# Fitting a minibinder to a thioredoxin surface

How can a small helical protein hold a surface that is mostly polar? On this thioredoxin from Carnobacteriaceae, aspartates and serines surround a modest hydrophobic patch, beside a loop with exposed backbone. A binder must cover the patch while compensating the polar groups for the water it displaces.

Target sequence: MKKITKLLTIFSFFLILAACQQNHQVSQAIQEINIEQVDTLPENSIVLFGKASCSACQKAKPILETVLKQENKTMYYLNFDKYTDDKYADKVSDILSTYNFSSVPTVVKIAGNHTAKETLKPSDLKQENITEVFKTFIK

Starting binder: NDALDAANGAGSQNLSPLQLRRAIRRQLFKVMHKYGIMFDSASASESFNKLTDELLEMVLASEDDKSPREIIEENYDEVVDALKEIHAAAEAAQ

Structure prediction before any mutation:
């Protein structure tokens, strides 16, 4: 009978829960990431690719954030304005190529093979019905 | 093993048209990054795709099996000018 070994796994489970709980008490609907983190994101992660200096991005981002809060969801944000130095040329180019976009703002739902499963293009994010479009996208 | 080496050596020149198009896009994005260009309109994306397809035709027509990088480097000033014109037109159309 192996009753004692089964109880020890419960102890590890509590440690995992405590770590997750601590991070969720300060809900951030949009979490900015570093460019190196993009390739580590799990499948079905939602990523906004944008620029802080982009007018269309500035208009879309708060609307997307409101939807995320209403739906209790999180989206990652990559701000390309932080990566203009020549040393990032290859990584920026790889992201644009890998996720198959050429303009911002672009929202991507990540597939497990590091591609875009679903995409909202700049034209999708400028529509009057952006709230309903995005609600459907993040489901 | 000589068979494994031969297969590895031949891989780069056997790219499909789709893989070549992706390589051209990657090279164009590197040029854009150097000149501080990132598009923020649908019209710029359409013009960019047209430029990409024109360069793809040049790569596919090359009798020397020139790579996307080589085709873009040989036409560098024209590519830079095209990218700058796409960007300026998109800003004006606003």
């Amino acid at each position: 009978m192996k009753k004692i070994t089964k109880l020890l796994t419960i102890f590890s489970f509590f440690l995992i829960l405590a770590a997750c709980q601590q991070n969720h008490q300060v809900s951030q609907a949009i979490q900015e990431i570093n460019i190196e983190q993009v390739d580590t994101l799990p499948e079905n992660s939602i990523v906004l690719f944008g620029k802080a200096s982009c007018s269309a991005c500035q208009k879309a981002k708060p609307i997307l954030e409101t939807v995320l809060k209403q739906e209790n969801k999180t989206m990652y944000y990559l701000n390309f304005d932080k990566y203009t130095d020549d040393k990032y040329a290859d990584k920026v180019s790889d992201i644009l190529s890998t996720y198959n976009f050429s303009s911002v703002p672009t929202v991507v739902k990540i597939a497990g093979n590091h591609t875009a499963k679903e995409t909202l293009k700049p034209s999708d994010l400028k529509q009057e019905n952006i709230t309903e479009v995005f609600k459907t996208f993040i489901k | 093993n000589d068979a494994l080496d031969a297969a590895n050596g031949a891989g780069s020149q056997n790219l499909s048209p789709l893989q070549l198009r992706r390589a051209i896009r990657r090279q164009l994005f590197k040029v854009m990054h150097k000149y501080g260009i990132m598009f923020d309109s649908a019209s710029a994306s359409e013009s960019f795709n047209k430029l990409t397809d024109e360069l793809l035709e040049m790569v596919l027509a090359s009798e020397d099996d020139k790579s996307p990088r080589e085709i873009i480097e040989e036409n560098y000033d024209e590519v830079v000018d095209a990218l700058k014109e796409i960007h300026a037109a998109a800003e004006a159309a606003q």

All structures and binding effects here were computed rather than measured, and they could be mistaken. Each trial made replacements in the incumbent, the best design up to that point.

## Helix 2 and the following loop

Trial 1 modeled R22L, R25A and K30Y, which appeared to impair binding greatly. All lay in the binder's helix 2. R22 had only grazed target S97, but R25 had hydrogen-bonded to target N100 and the F101 backbone, and K30 had formed a salt bridge with target D90. The variant could not be placed reliably, perhaps because these polar links were removed together.

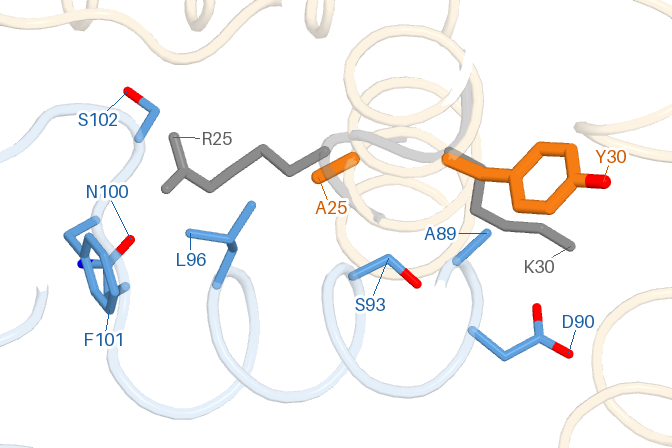
K30Y and R25A near target D90, S93, N100 and F101, with old side chains gray, new ones orange and target residues blue. Only one of the repeated predictions is pictured each time, with dashes for its possible hydrogen bonds; a bond that most other predictions lack is treated as absent in the text.

In trial 2, the R22E, R26L and K30N variant lost heavily to the incumbent on predicted affinity. E22 hydrogen-bonded to target S97, L26 packed against S93 and S97, and N30 hydrogen-bonded to S93. Gone, however, were the salt bridges from binder R26 to target D94 and from K30 to D90. Contacts with serines apparently did not make up for them on this acidic helix.

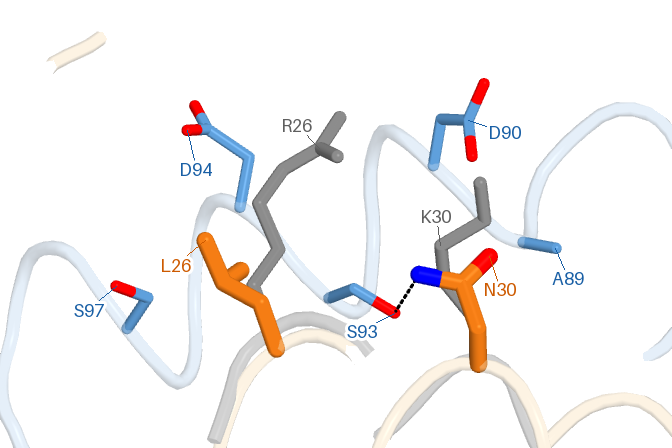
R26L and K30N near target D90, S93, D94 and S97.

With R25H, D40A and F48Y in trial 3, the modeled complex was likely much looser. Besides shortening R25, this trimmed the binder's loop residue D40, which had rested against target C54 and V104, and added a hydroxyl to F48 in helix 3, which had lain against target S102. No dependable binding geometry emerged to show which mattered.

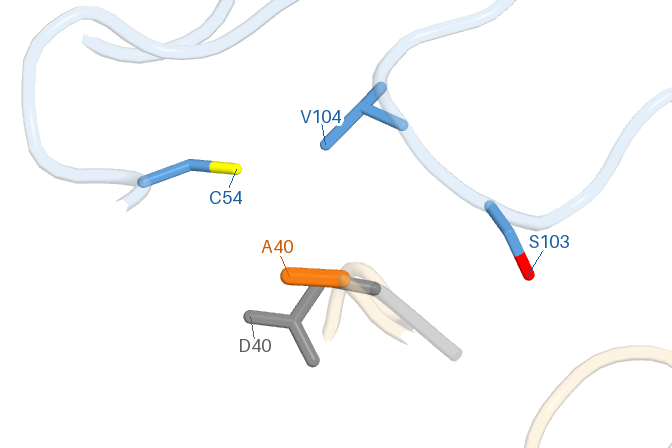
D40A near target C54, S103 and V104.

Trial 4 combined R26N, F29L and S45Y, and predicted binding fell sharply. Binder F29 had covered target S93, L96, S97 and S102, while S45 in helix 3 had hydrogen-bonded to S102 and S103. The variant's position was uncertain. Leucine may have underfilled the ring's space, or tyrosine crowded the serines, and the bridge to D94 was also forfeited.

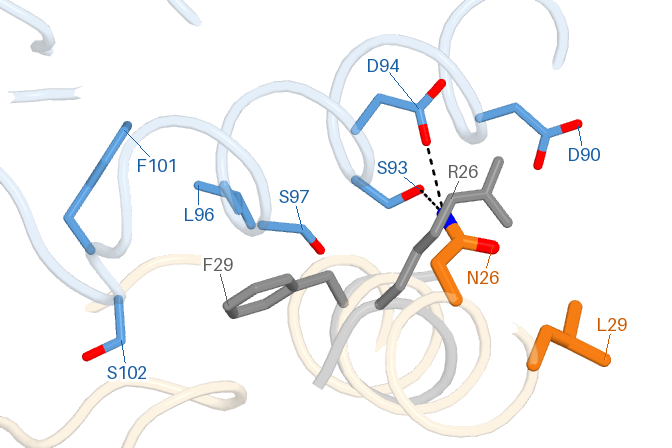
R26N and F29L near target S93, D94, L96, S97 and S102.

The K30E and D40M variant of trial 5 fell far behind the incumbent on computed affinity. No trustworthy complex was obtained. Glutamate would put negative charge where binder K30 had paired with target D90, making repulsion plausible, although methionine also changed the size and polarity of the side chain beside target C54 and V104.

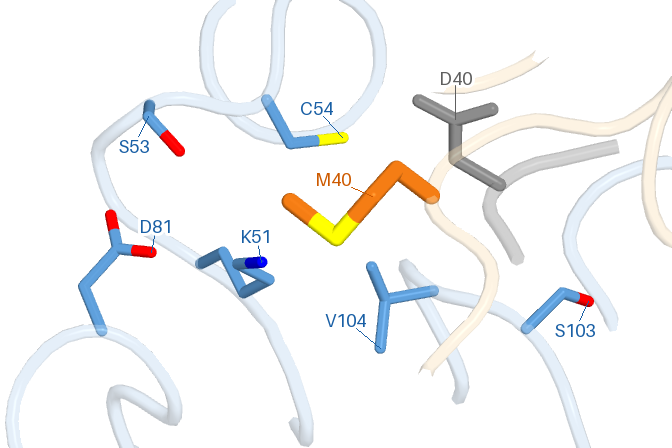
D40M near target K51, C54, S103 and V104.

## Position 26 and the N-terminal region

In trial 6, the complex bearing R26Y, M32A and T52V was predicted to be tighter, and this design became the incumbent. Binder Y26 gave up arginine's salt bridge and packed against target S93 and D94, as a broad ring with a polar tip can. Positions 32 and 52, in helices 2 and 3, had no lasting target contact before or after.

The binder's loop also engaged more closely. M38 and F39 gained backbone hydrogen bonds to target K51 and S103, respectively, and D40 formed a salt bridge with K51, while S45 lost its bond to S103. The ring may have helped, but so may changes within the binder's fold.

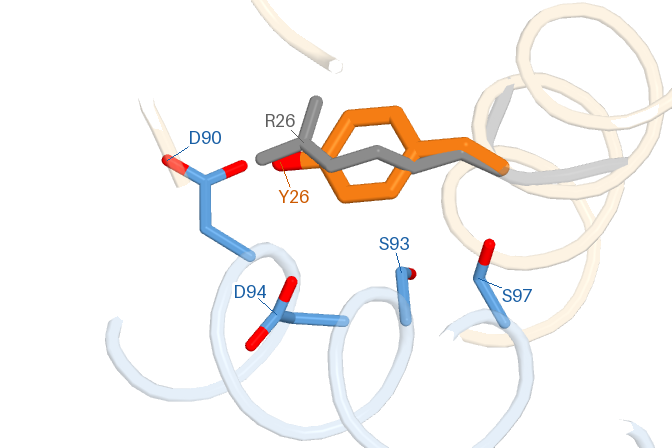
R26Y near target D90, S93, D94 and S97.

Trial 7 introduced L4R, R22H and Y26D, which appeared to weaken binding severely. Binder L4, in helix 1, had only brushed target D94 and S97, and R22 had brushed S97. The variant found no convincing placement. A likely contributor was D26, which replaced the packed ring with a carboxylate beside the target's own D94.

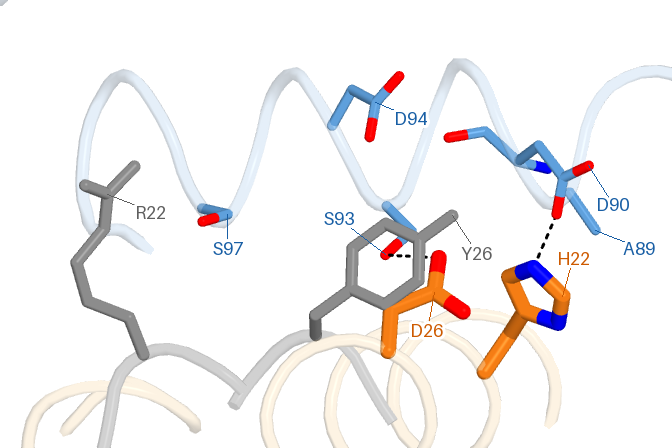
Y26D and R22H near target D90, S93, D94 and S97.

The N1Y and F29L variant in trial 8 trailed the incumbent badly on predicted affinity. The binder's terminal N1 had hydrogen-bonded to target D94, and F29 had packed against S93, L96 and S102. The new arrangement was unresolved. As in trial 4, leucine may have covered this patch poorly, though it was again accompanied by another change.

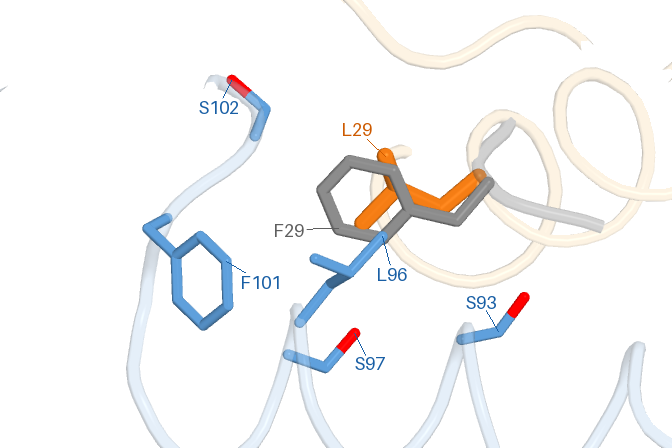
F29L near target S93, L96, S97 and S102.

## The periphery of the interface

With L60E and A61G in trial 9, the modeled complex was about as tight as before, and the incumbent stayed. Neither helix 3 position made sustained contact with the target in either design, which probably explained why a new charge and a flexible glycine mattered so little.

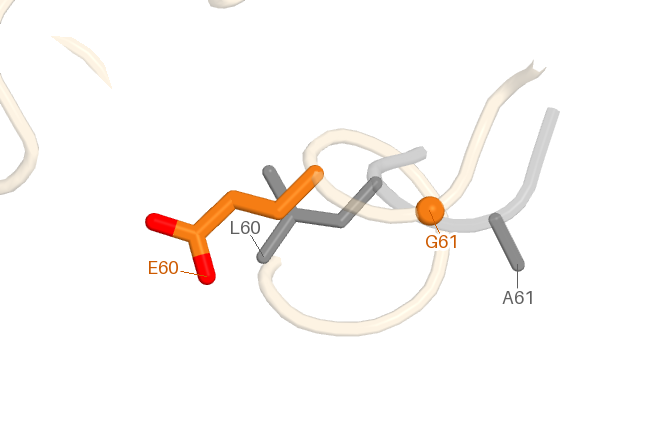
L60E and A61G, with no target residue close enough to draw.

Trial 10 modeled S47D, H87D and E91K, which appeared to enhance binding and were carried forward. Binder positions 47, in helix 3, and 87, in helix 4, remained out of steady contact. K91, also in helix 4, came near target K51, a pairing of like charges that would ordinarily be unfavorable. The contacts did not explain the gain.

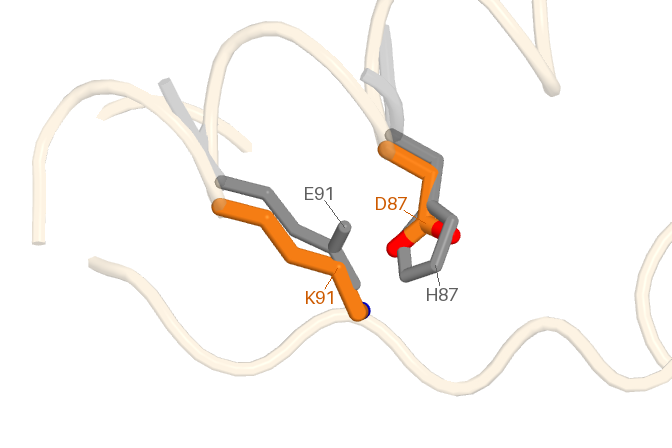
E91K and H87D, with no target residue close enough to draw.

## The aromatic face and its surroundings

In trial 11, the Y26I and F29V variant lost by a wide margin on predicted affinity. The binder's two rings had together covered target S93, D94, L96 and S102, and the variant had no reliable docked arrangement. Isoleucine and valine are smaller and branch near the backbone, so they may have offered too little surface or suited helix 2 less well.

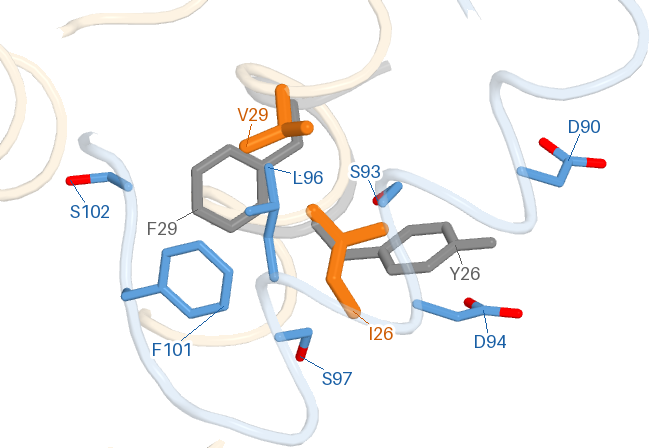
F29V and Y26I near target S93, D94, L96 and S102.

The complex with A10M and Q13R in trial 12 was computed to be tighter, making this design the incumbent. Both positions, in the binder's loop between helices 1 and 2, lacked persistent target contacts before and after. Elsewhere, binder Y26 gained a hydrogen bond to target D94, while D5 approached the similarly charged D90. Any benefit was presumably indirect, perhaps through the seating of helix 2.

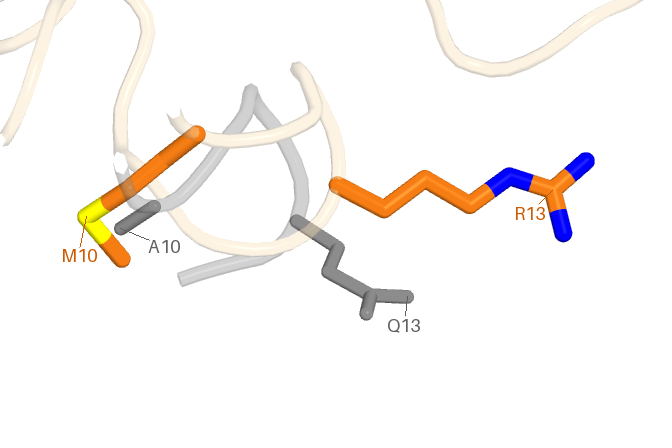
A10M and Q13R, with no target residue close enough to draw.

Trial 13 tested H33W and F39Q, and modeled binding deteriorated greatly. Binder H33, in helix 2, had hydrogen-bonded to the target's Y83 backbone and packed against T84, A89 and V92. Tryptophan kept these contacts and added packing on F80 and Y83. In the loop, Q39 retained the backbone pairing with target V104 but lost the hydrogen bond to S103.

Hydrogen bonds from binder Y26 to D94, K30 to S93 and M38 to K51 also vanished, although N1 and Y26 made new ones to D94 and S93. The larger ring may have shifted the binder, or losing phenylalanine may have unsettled the loop.

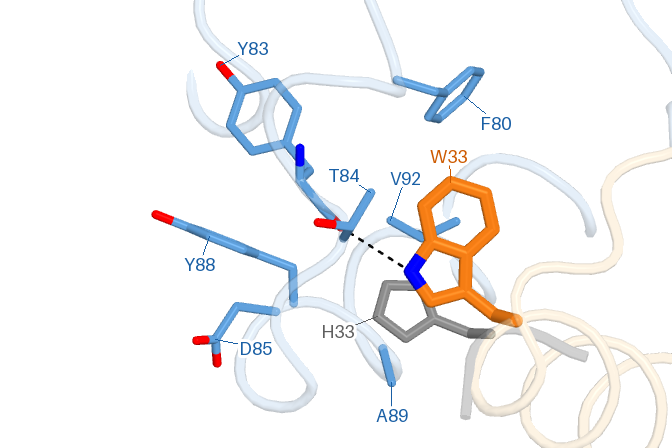
H33W near target F80, Y83, T84, A89 and V92.

The L4A, H33F and D40N variant of trial 14 ranked far below the incumbent on predicted affinity. Its placement was doubtful. Binder L4 had scarcely reached target S97, so the other replacements were likelier causes: phenylalanine cannot make histidine's hydrogen bond to the Y83 backbone, and neutral asparagine cannot form D40's salt bridge with target K51.

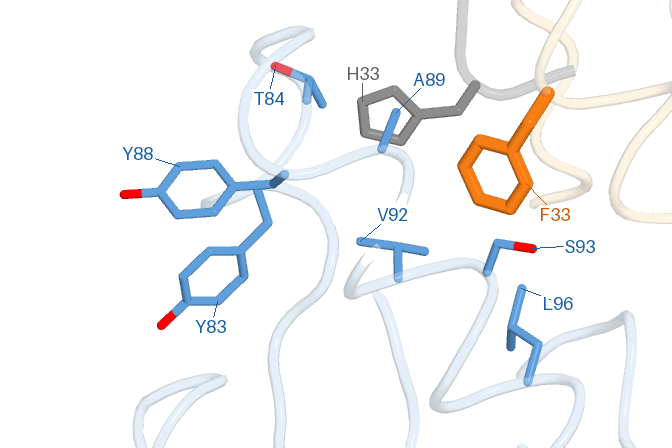
H33F near target Y83, T84, A89 and V92.

## Helix 3 and the target's serine loop

With S45Q and F48V in trial 15, the complex was predicted to be looser. Binder Q45 hydrogen-bonded to the backbone of target S102, the residue S45 had also bonded, and V48 still packed against it. R22 and R25 gained contacts around target L96, S97 and N100, but N1 and Y26 lost their hydrogen bonds to D94. Altered side-chain sizes on helix 3 may have tilted the binder.

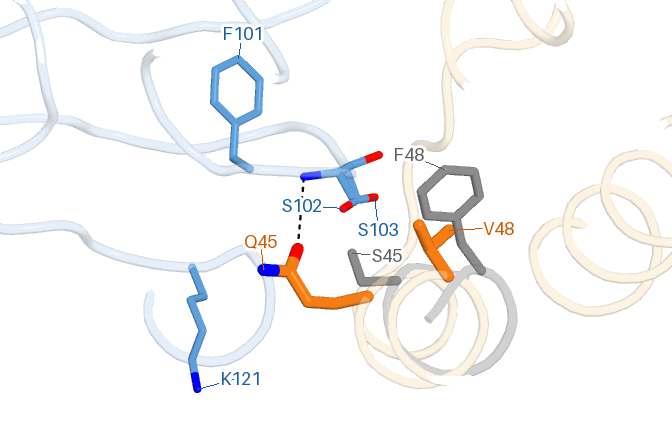
S45Q and F48V near target F101, S102 and S103.

Trial 16 modeled N1D and F48L, which appeared to reduce binding drastically. The backbone of binder N1 had hydrogen-bonded to target D94, and F48 had rested on S102. No credible complex resulted. Aspartate might have repelled D94, while leucine lacked the ring's flat surface.

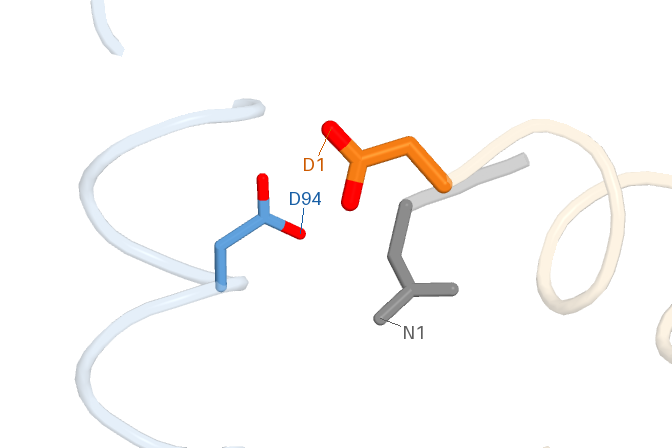
N1D near target D94, with the variant laid onto the earlier design's pose.

## The whole interface

The best design was that of trial 12, carrying A10M, Q13R, R26Y, M32A, S47D, T52V, H87D and E91K. It was predicted to bind far better than the starting binder, with a confidently modeled interface.

Final binder: NDALDAANGMGSRNLSPLQLRRAIRYQLFKVAHKYGIMFDSASASEDFNKLVDELLEMVLASEDDKSPREIIEENYDEVVDALKEIDAAAKAAQ

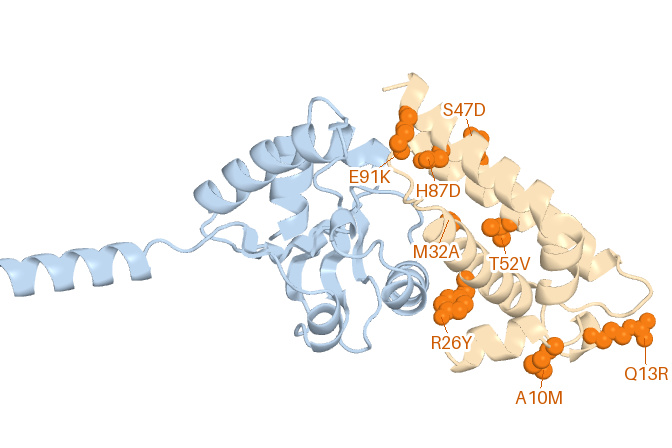
The final complex, with the target pale blue, the binder pale orange and side chains that differ from the start as orange spheres.

Because replacements always came in groups, the preferences at individual positions remained inferences. On the binder's helix 2, the predictions favored tyrosine at 26 against target S93 and D94, phenylalanine at 29 over L96, and a positive side chain at 30 facing D90. They also favored arginine at 25, reaching the F101 backbone, and histidine at 33, combining compact packing with a hydrogen bond to the Y83 backbone.

In the binder's loop, M38, never replaced, covered target F80, L96 and V104, while F39 paired backbone to backbone with V104 and an acidic residue at 40 met K51. On helix 3, the predictions favored a small polar side chain at 45 and phenylalanine at 48, both against target S102.

They argued against putting acidic side chains directly opposite target D90 or D94, exchanging the interface rings for aliphatic residues, or enlarging positions 33 and 45. Every predicted gain preserved the core contact residues apart from position 26 and included replacements outside the direct interface.